Biochemist: What is the target, and where does the antibody sit on it?

Structural biologist: It is a heavy-metal-associated domain from a Pseudoflavonifractor protein. The modelled site spans a helix, neighbouring strands and nearby loops. Every structure and binding verdict here is computed, not measured.

Biochemist: The target sequence is: MDSQHAYFSIANLNGTRGAAQIMQQLNTTPGVLSVQVSIRRQQVAVQYDASGIQQPQIRQKLSDMGYQSSTALSF

The starting Fv, with its heavy (HC) and light (LC) chains each numbered sequentially, is: VH: QVQLQQSGPGLVKPSQTLSLTCGISGDSSEFQNARLNWLRQSPSRGLEWLGRTFPKYPGLNDYAVSMKSRITINPDTSRNQFSLQLNSVTPEDTAVYYCARVNTNIKKKPVFGIDVWGRGTLVTVSS VL: QSVLTQPPSASGTPGQRVTISCSGSSSNIDGSGRNWYQQVPGKPPKLLIYYNDNRPSGVSDRFSGSKSGTSASLAISGLQSEDEADYYCEALISKGFSYVFGGGTKLTVL

Predicted structure:
């Protein structure tokens, strides 16, 4: 059983505080294993357990924080 | 306060398997939610991350690419422990080995990084 | 083939400000935050700075971090003899969420 990786481009990520918020909220979400955030690239990388969470739910979490997102091919 | 206790032999012969165990004091729910890592340190290579396990998600381990063919990390929830096995060792595997934890406790301000380390176990691989 | 490059040594006198650099390659870690660890001889590493510029509880405000692009810096102000230690930077690389460490910087307090 292998974890999955997903990468998202997001808009309006501003500063270290926004990055910390995203990392905190996603890292406490069931099924999320690891999170990275790039302020410069405006991207989020998520390692997750696909049996516990799927990409649309991760994107909904970002939307709940106020971020619009799209999938990306790499981080 | 959570503590990590390492155990295992300090001398291993070439071609054998290096085996270490790390126990985690405290609450079993903190073990289940932990992200548990093995690292090593030597004068020639410095600090190296070897891999991690997610006890809440058994079977979803991550391993360093360089170690992937030889390494196994297993959580043991019934004992609040996790192990390292490294097969086919050579003298280049001589190092101080650390177990470590990334804190994900949501009741406190989260700290993103490896914040709790074991004391280290020197393992010498020698013929 | 260190992804993170640190000077092997640094030095200063008590009361001075010292900086330690951590340069990353642009291919793997450009977007990743930087963590810093202090290691006193004979002890395991201790987390000093996480995600570029945050201090864990109990770390003196004499330690600060910054990042610009792929380069990061640890600064130690008001240098004290107990700051003599090895300092490591660390990042998660973009592929596989692996941790990578710099080679370390030995700080000598003169």

Take aspartate in place of LC Ser32, which hydrogen-bonds to target Gln36, with glycine in place of LC Leu92, which packs against that glutamine. What is the effect on affinity?

Structural biologist: Negative, by prediction. No reliable pose emerges, and since both substitutions alter partners of Gln36, neither can be singled out.

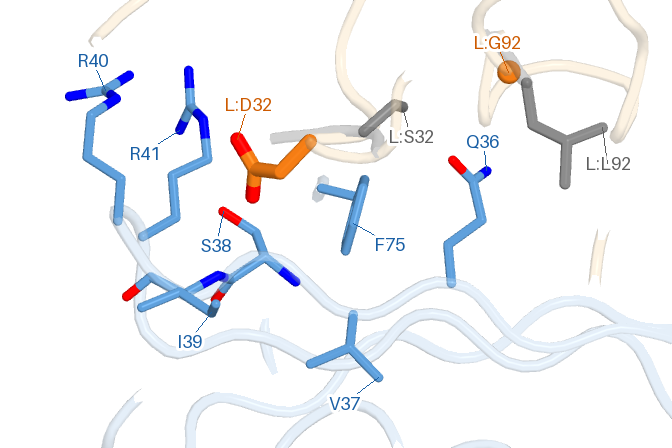
LC Asp32 and Gly92 overlaid on the earlier pose near target Gln36, with old side chains gray, new ones orange and target residues blue. In every panel, a dashed line is a polar contact in that particular model; some don't hold up in repeat predictions, and the text doesn't count them.

Biochemist: HC Arg35 hydrogen-bonds to the backbone of target Val32 and Leu33 and rests against Leu33. With valine in its place, is the complex more or less stable?

Structural biologist: Far less stable in the model, with no dependable pose. Valine is short and has no side-chain donor, so it presumably cannot serve those backbone groups.

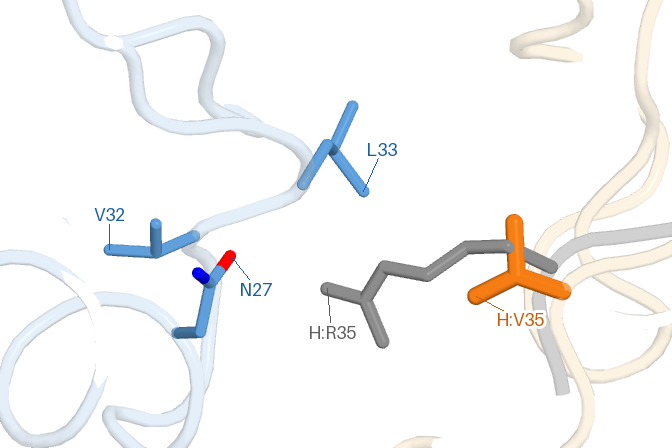
HC Val35 overlaid on the earlier pose near target Asn27, Val32 and Leu33.

Biochemist: Should I expect a boost from serine in place of LC Leu92, the residue lying against target Gln36?

Structural biologist: No, expect a decline. The pose is uncertain, but a small polar side chain may give up useful packing.

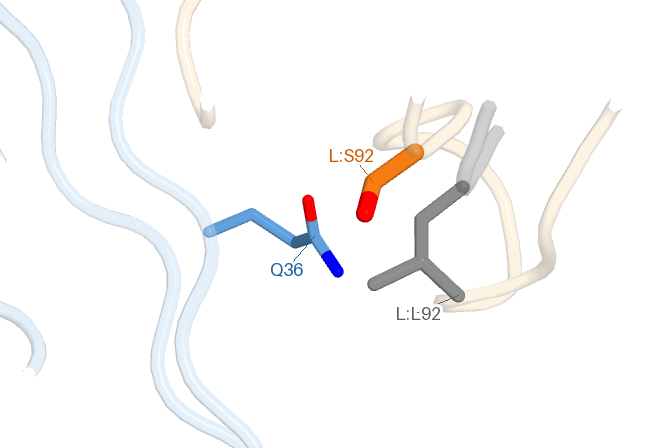
LC Ser92 beside target Gln36.

Biochemist: HC Tyr57 hydrogen-bonds to the target's Gly31 backbone and lies against Gly31, Leu33 and Asp49. Does binding drop with serine in its place?

Structural biologist: Yes, predicted binding drops steeply, and the pose is unresolved. Serine keeps a hydroxyl but probably lacks the ring's reach and surface.

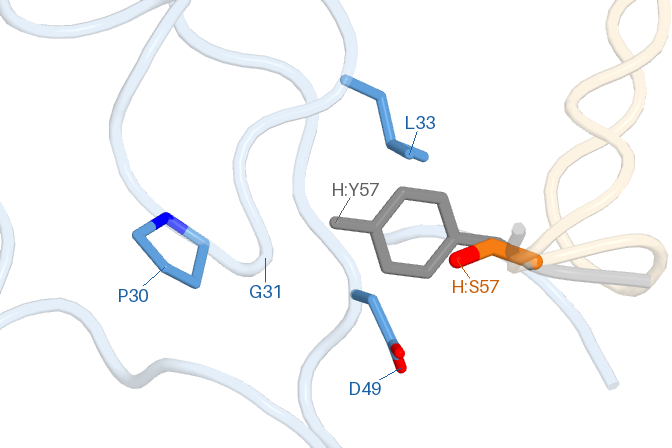
HC Ser57 overlaid on the earlier pose near target Gly31, Leu33 and Asp49.

Biochemist: Consider glutamine in place of HC Phe112, which covers target Met23 and Gln24, plus tyrosine in place of LC Leu92, by target Gln36. Would that beat the starting design?

Structural biologist: Probably not; it is predicted to fall short. Without a trustworthy pose, I cannot separate lost aromatic packing from possible crowding by the tyrosine.

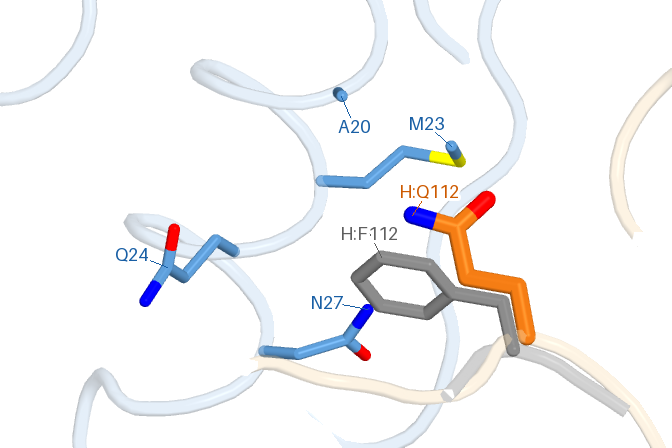
HC Gln112 overlaid on the earlier pose near target Met23 and Gln24.

Biochemist: What is the effect of lysine in place of HC Arg35, the partner of the target's Val32 and Leu33 backbone?

Structural biologist: Positive in the prediction, so this becomes the current lead. Lysine keeps the hydrogen bond to Leu33 and adds one to target Asn27, giving up the Val32 bond and the Leu33 packing; HC Leu60 also leaves target Ser3. A long, charged donor seems to suit this spot, and lysine's compact tip may fit better.

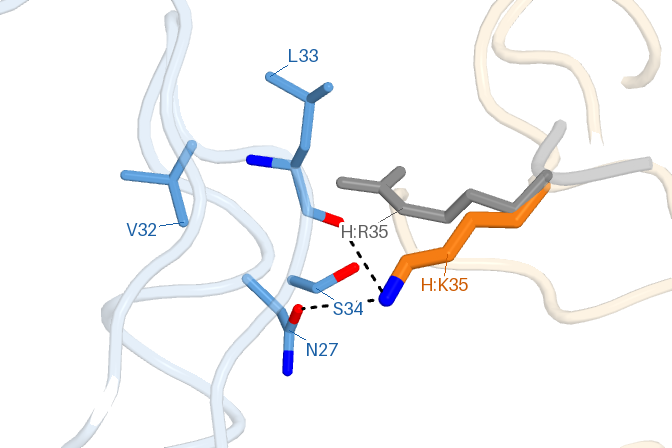
HC Lys35 among target Asn27, Val32, Leu33 and Ser34.

Biochemist: HC Phe54 touches target Leu33, and LC Phe97 spreads across the target strands at His5, Ser34 to Gln36 and Ala45 to Gln47. How stable is the complex with alanine in place of Phe54 and tyrosine in place of Phe97?

Structural biologist: Much less stable, as computed, with no convincing pose. Alanine removes a ring and tyrosine adds a hydroxyl in close quarters; either could be responsible.

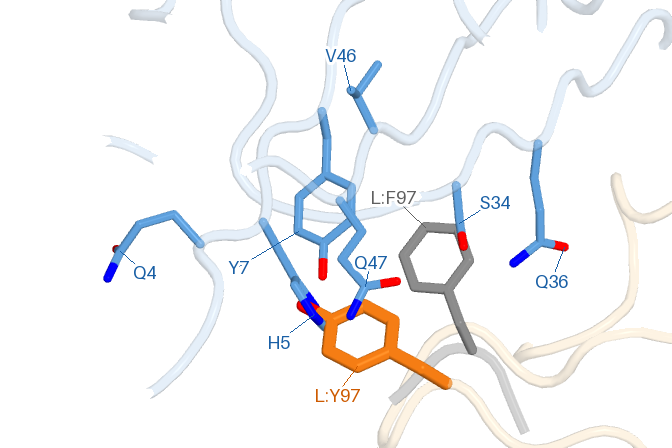
LC Tyr97 overlaid on the earlier pose near target His5, Ser34 and Gln47.

Biochemist: LC Ser94 leans on target Phe75. Should threonine in its place boost binding?

Structural biologist: Yes, a boost is predicted, and Thr94 joins Lys35 in the current lead. It touches target Gln36 and Ala45 as well as Phe75, so the extra methyl probably fills a gap. Meanwhile LC Ser32 trades its Gln36 hydrogen bond for packing, LC Leu92 stops packing there, and HC Leu60 leaves target Leu33.

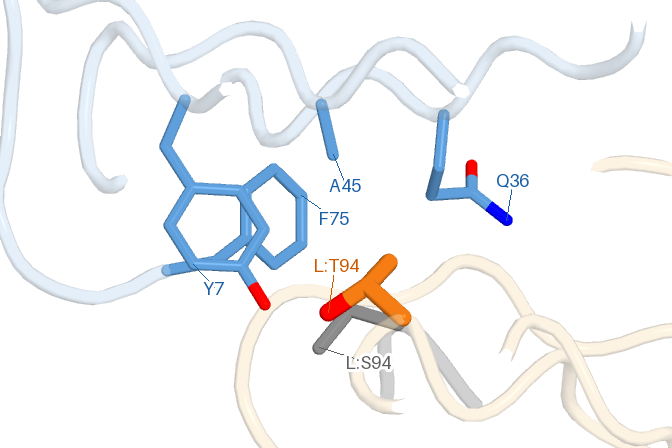
LC Thr94 among target Tyr7, Gln36, Ala45 and Phe75.

Biochemist: Judge phenylalanine in place of LC Gly33, which only grazes target Gln36. Does binding drop?

Structural biologist: Yes, sharply, in the model. The ring reaches Ala19, Ala20 and Met23 on the target helix, but HC Phe112 loses Met23 and HC Pro110 loses target Gln24. Despite gains elsewhere, the newcomer seems to displace established packing.

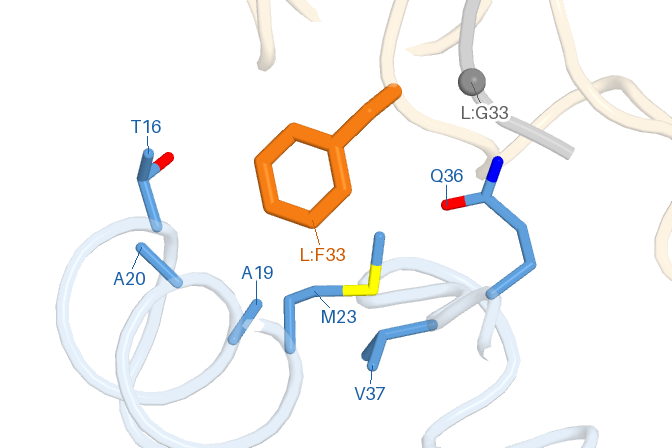
LC Phe33 near target Ala19, Ala20, Met23 and Gln36.

Biochemist: Would glutamine in place of HC Phe112 alone, over target Met23 and Gln24, beat the current lead?

Structural biologist: Probably not; it is predicted to fall far short. Glutamine touches Met23 and target Gln36 but loses Gln24, and HC Lys35 switches from target Asn27 to Ser34. A flexible amide is likely a poor substitute for a broad nonpolar ring.

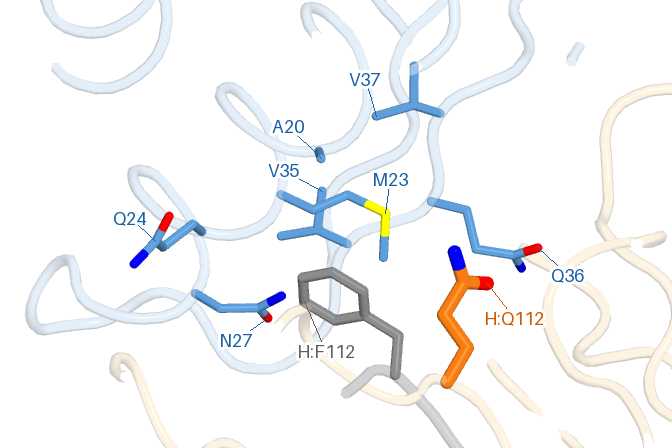
HC Gln112 near target Met23, Gln24 and Gln36.

Biochemist: LC Ser32 rests on target Gln36. LC Tyr51 contacts target Ala19, Met23 and Val37 and hydrogen-bonds to the Val37 backbone. What is the effect of threonine in place of Ser32 with leucine in place of Tyr51?

Structural biologist: Strongly negative, by prediction, and no pose is credible. Leucine cannot make that hydrogen bond, though threonine's added bulk could also matter.

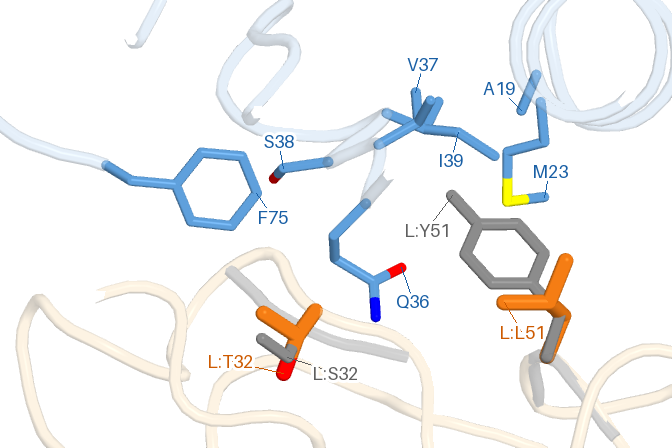
LC Leu51 and Thr32 overlaid on the earlier pose near target Met23, Gln36 and Val37.

Biochemist: With just alanine in place of LC Ser32, against target Gln36, is the complex more or less stable?

Structural biologist: Far less stable, as modelled. Alanine hardly reaches Gln36, and HC Tyr57 loses target Asp49, though other contacts appear. The hydroxyl may matter, but the contacts do not explain so large a fall.

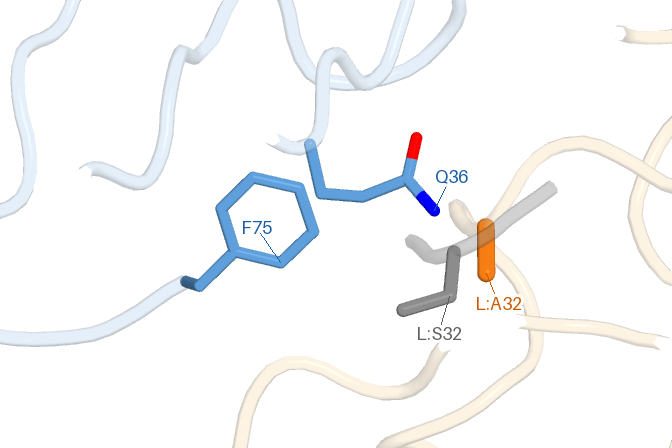
LC Ala32 near target Gln36 and Phe75.

Biochemist: Should I expect a boost from threonine in place of HC Phe112, the ring on target Met23 and Gln24?

Structural biologist: No, expect a large decline. Threonine only brushes Met23, HC Pro110 loses Gln24, and HC Lys35 again swaps target Asn27 for Ser34. Together with the glutamine variant, this suggests the ring holds the antibody against the helix.

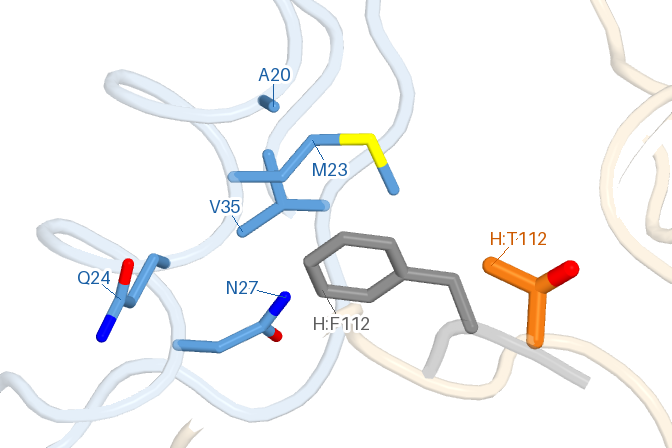
HC Thr112 near target Met23, Gln24 and Asn27.

Biochemist: Does binding drop with valine in place of LC Tyr51, which spans target Ala19, Met23 and Val37?

Structural biologist: Yes, predicted binding drops heavily, with no settled pose. This time Tyr51 is changed alone. Valine, like leucine, lacks both ring and hydroxyl, so hydrophobicity by itself appears insufficient.

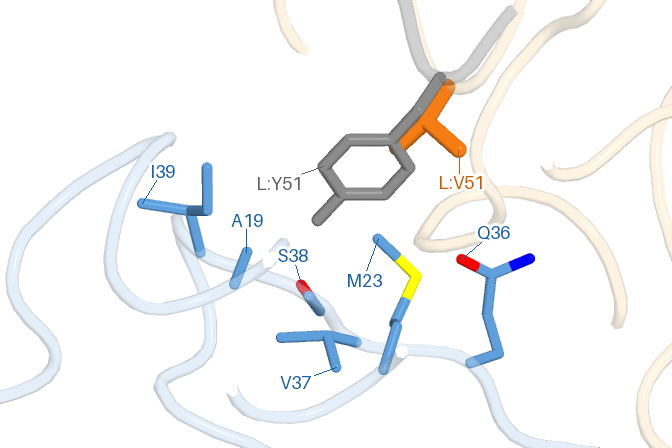
LC Val51 overlaid on the earlier pose near target Ala19, Met23 and Val37.

Biochemist: LC Gly31 skims target Val37, Ser38, Arg41 and Phe75, and LC Lys95 just reaches target Tyr7. Would alanine in place of Gly31 with glutamate in place of Lys95 beat the current lead?

Structural biologist: Most likely, yes, on the prediction, and both carry forward. Ala31 packs against Phe75 and its backbone hydrogen-bonds to Ser38, while Glu95 makes no lasting target contact. LC Leu92 gains a backbone bond to target Gln36, and LC Asp30 loses its salt bridge to Arg41. Alanine's snug fit is a plausible cause, but neither substitution is tested alone.

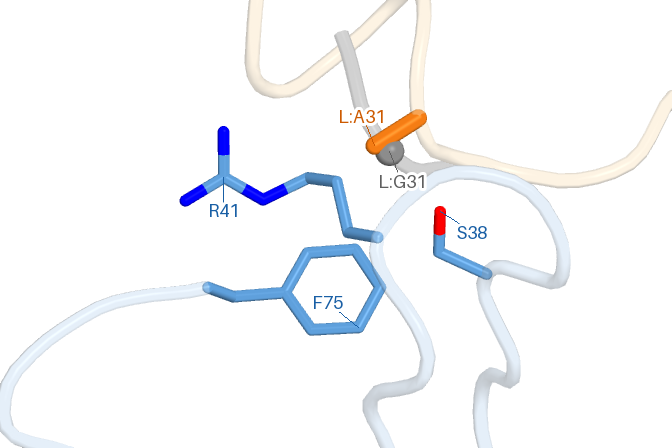
LC Ala31 beside target Ser38, Arg41 and Phe75.

Biochemist: What is the effect of threonine in place of HC Tyr57, on target Gly31, Leu33 and Asp49, with tyrosine in place of HC Ile106, on target Thr28?

Structural biologist: Strongly negative in the model, with the pose undetermined. That echoes serine at 57, another short hydroxyl side chain, but Tyr106 may contribute.

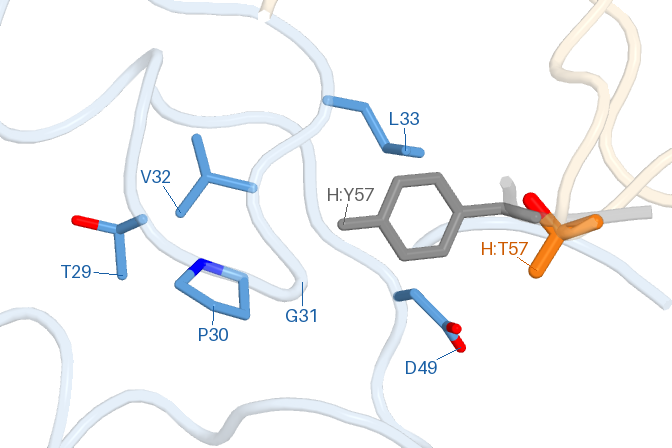
HC Thr57 overlaid on the earlier pose near target Gly31, Leu33 and Asp49.

Biochemist: Take isoleucine in place of LC Ala31, by target Ser38 and Phe75, and proline in place of LC Phe97, on target His5, Ser34 and Ala45 to Gln47. More or less stable?

Structural biologist: Predicted to be far less stable. Ile31 retains only a faint touch on Ser38, and Pro97 on Gln47. LC Ser32 and Gly33 lose target Gln36, and LC Thr94 loses Ala45. Crowding at 31, the missing ring at 97, or both could loosen the light chain's grip.

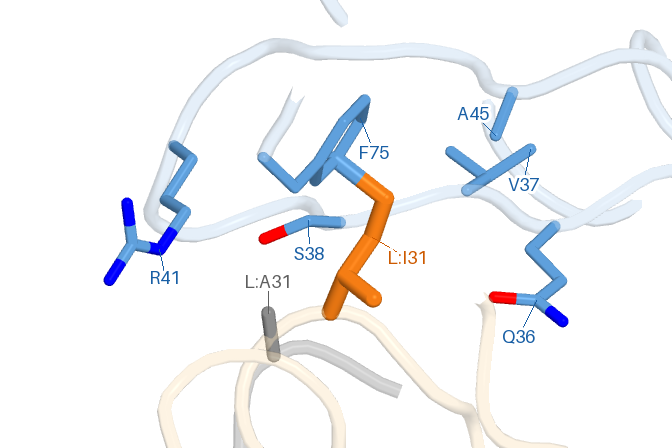
LC Ile31 near target Ser38, Arg41 and Phe75.

Biochemist: Which design comes out best overall?

Structural biologist: The one carrying HC Lys35 with LC Ala31, Thr94 and Glu95. It has a confidently modelled interface and is predicted to bind far better than the start: VH: QVQLQQSGPGLVKPSQTLSLTCGISGDSSEFQNAKLNWLRQSPSRGLEWLGRTFPKYPGLNDYAVSMKSRITINPDTSRNQFSLQLNSVTPEDTAVYYCARVNTNIKKKPVFGIDVWGRGTLVTVSS VL: QSVLTQPPSASGTPGQRVTISCSGSSSNIDASGRNWYQQVPGKPPKLLIYYNDNRPSGVSDRFSGSKSGTSASLAISGLQSEDEADYYCEALITEGFSYVFGGGTKLTVL

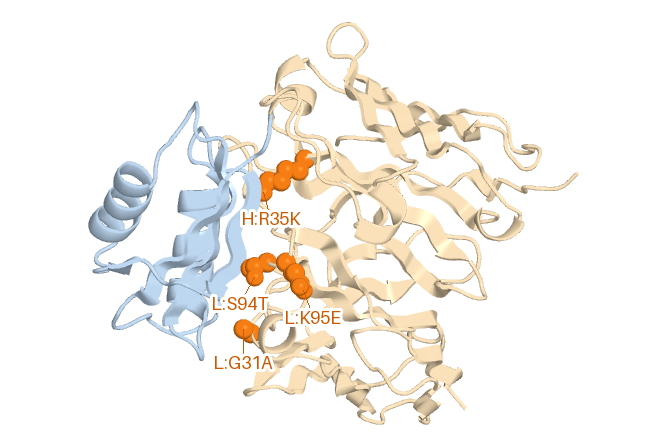
The final complex, with the target pale blue, the binder pale orange and side chains that differ from the start as orange spheres.

Biochemist: So what does this target want from a binder?

Structural biologist: The predictions favor aromatic anchors: HC Phe112 on the target helix at Met23 and Gln24, LC Tyr51 between Met23 and the Val37 backbone, and HC Tyr57 over the Gly31 loop. LC Phe97 on the strands and HC Phe54 on Leu33 look worth keeping too, though they are only changed in pairs. HC position 35 favors a long donor, preferably lysine, reaching target Asn27 and the Leu33 backbone.

Around target Gln36, Ser38 and Phe75, the models prefer small, close-fitting LC residues, namely Ser32, Gly33, Thr94 and probably Ala31, with Leu92 retained. They argue against trading the anchors for smaller side chains, removing the Ser32 hydroxyl, or adding bulk at LC position 33, where new contacts seem to cost existing ones.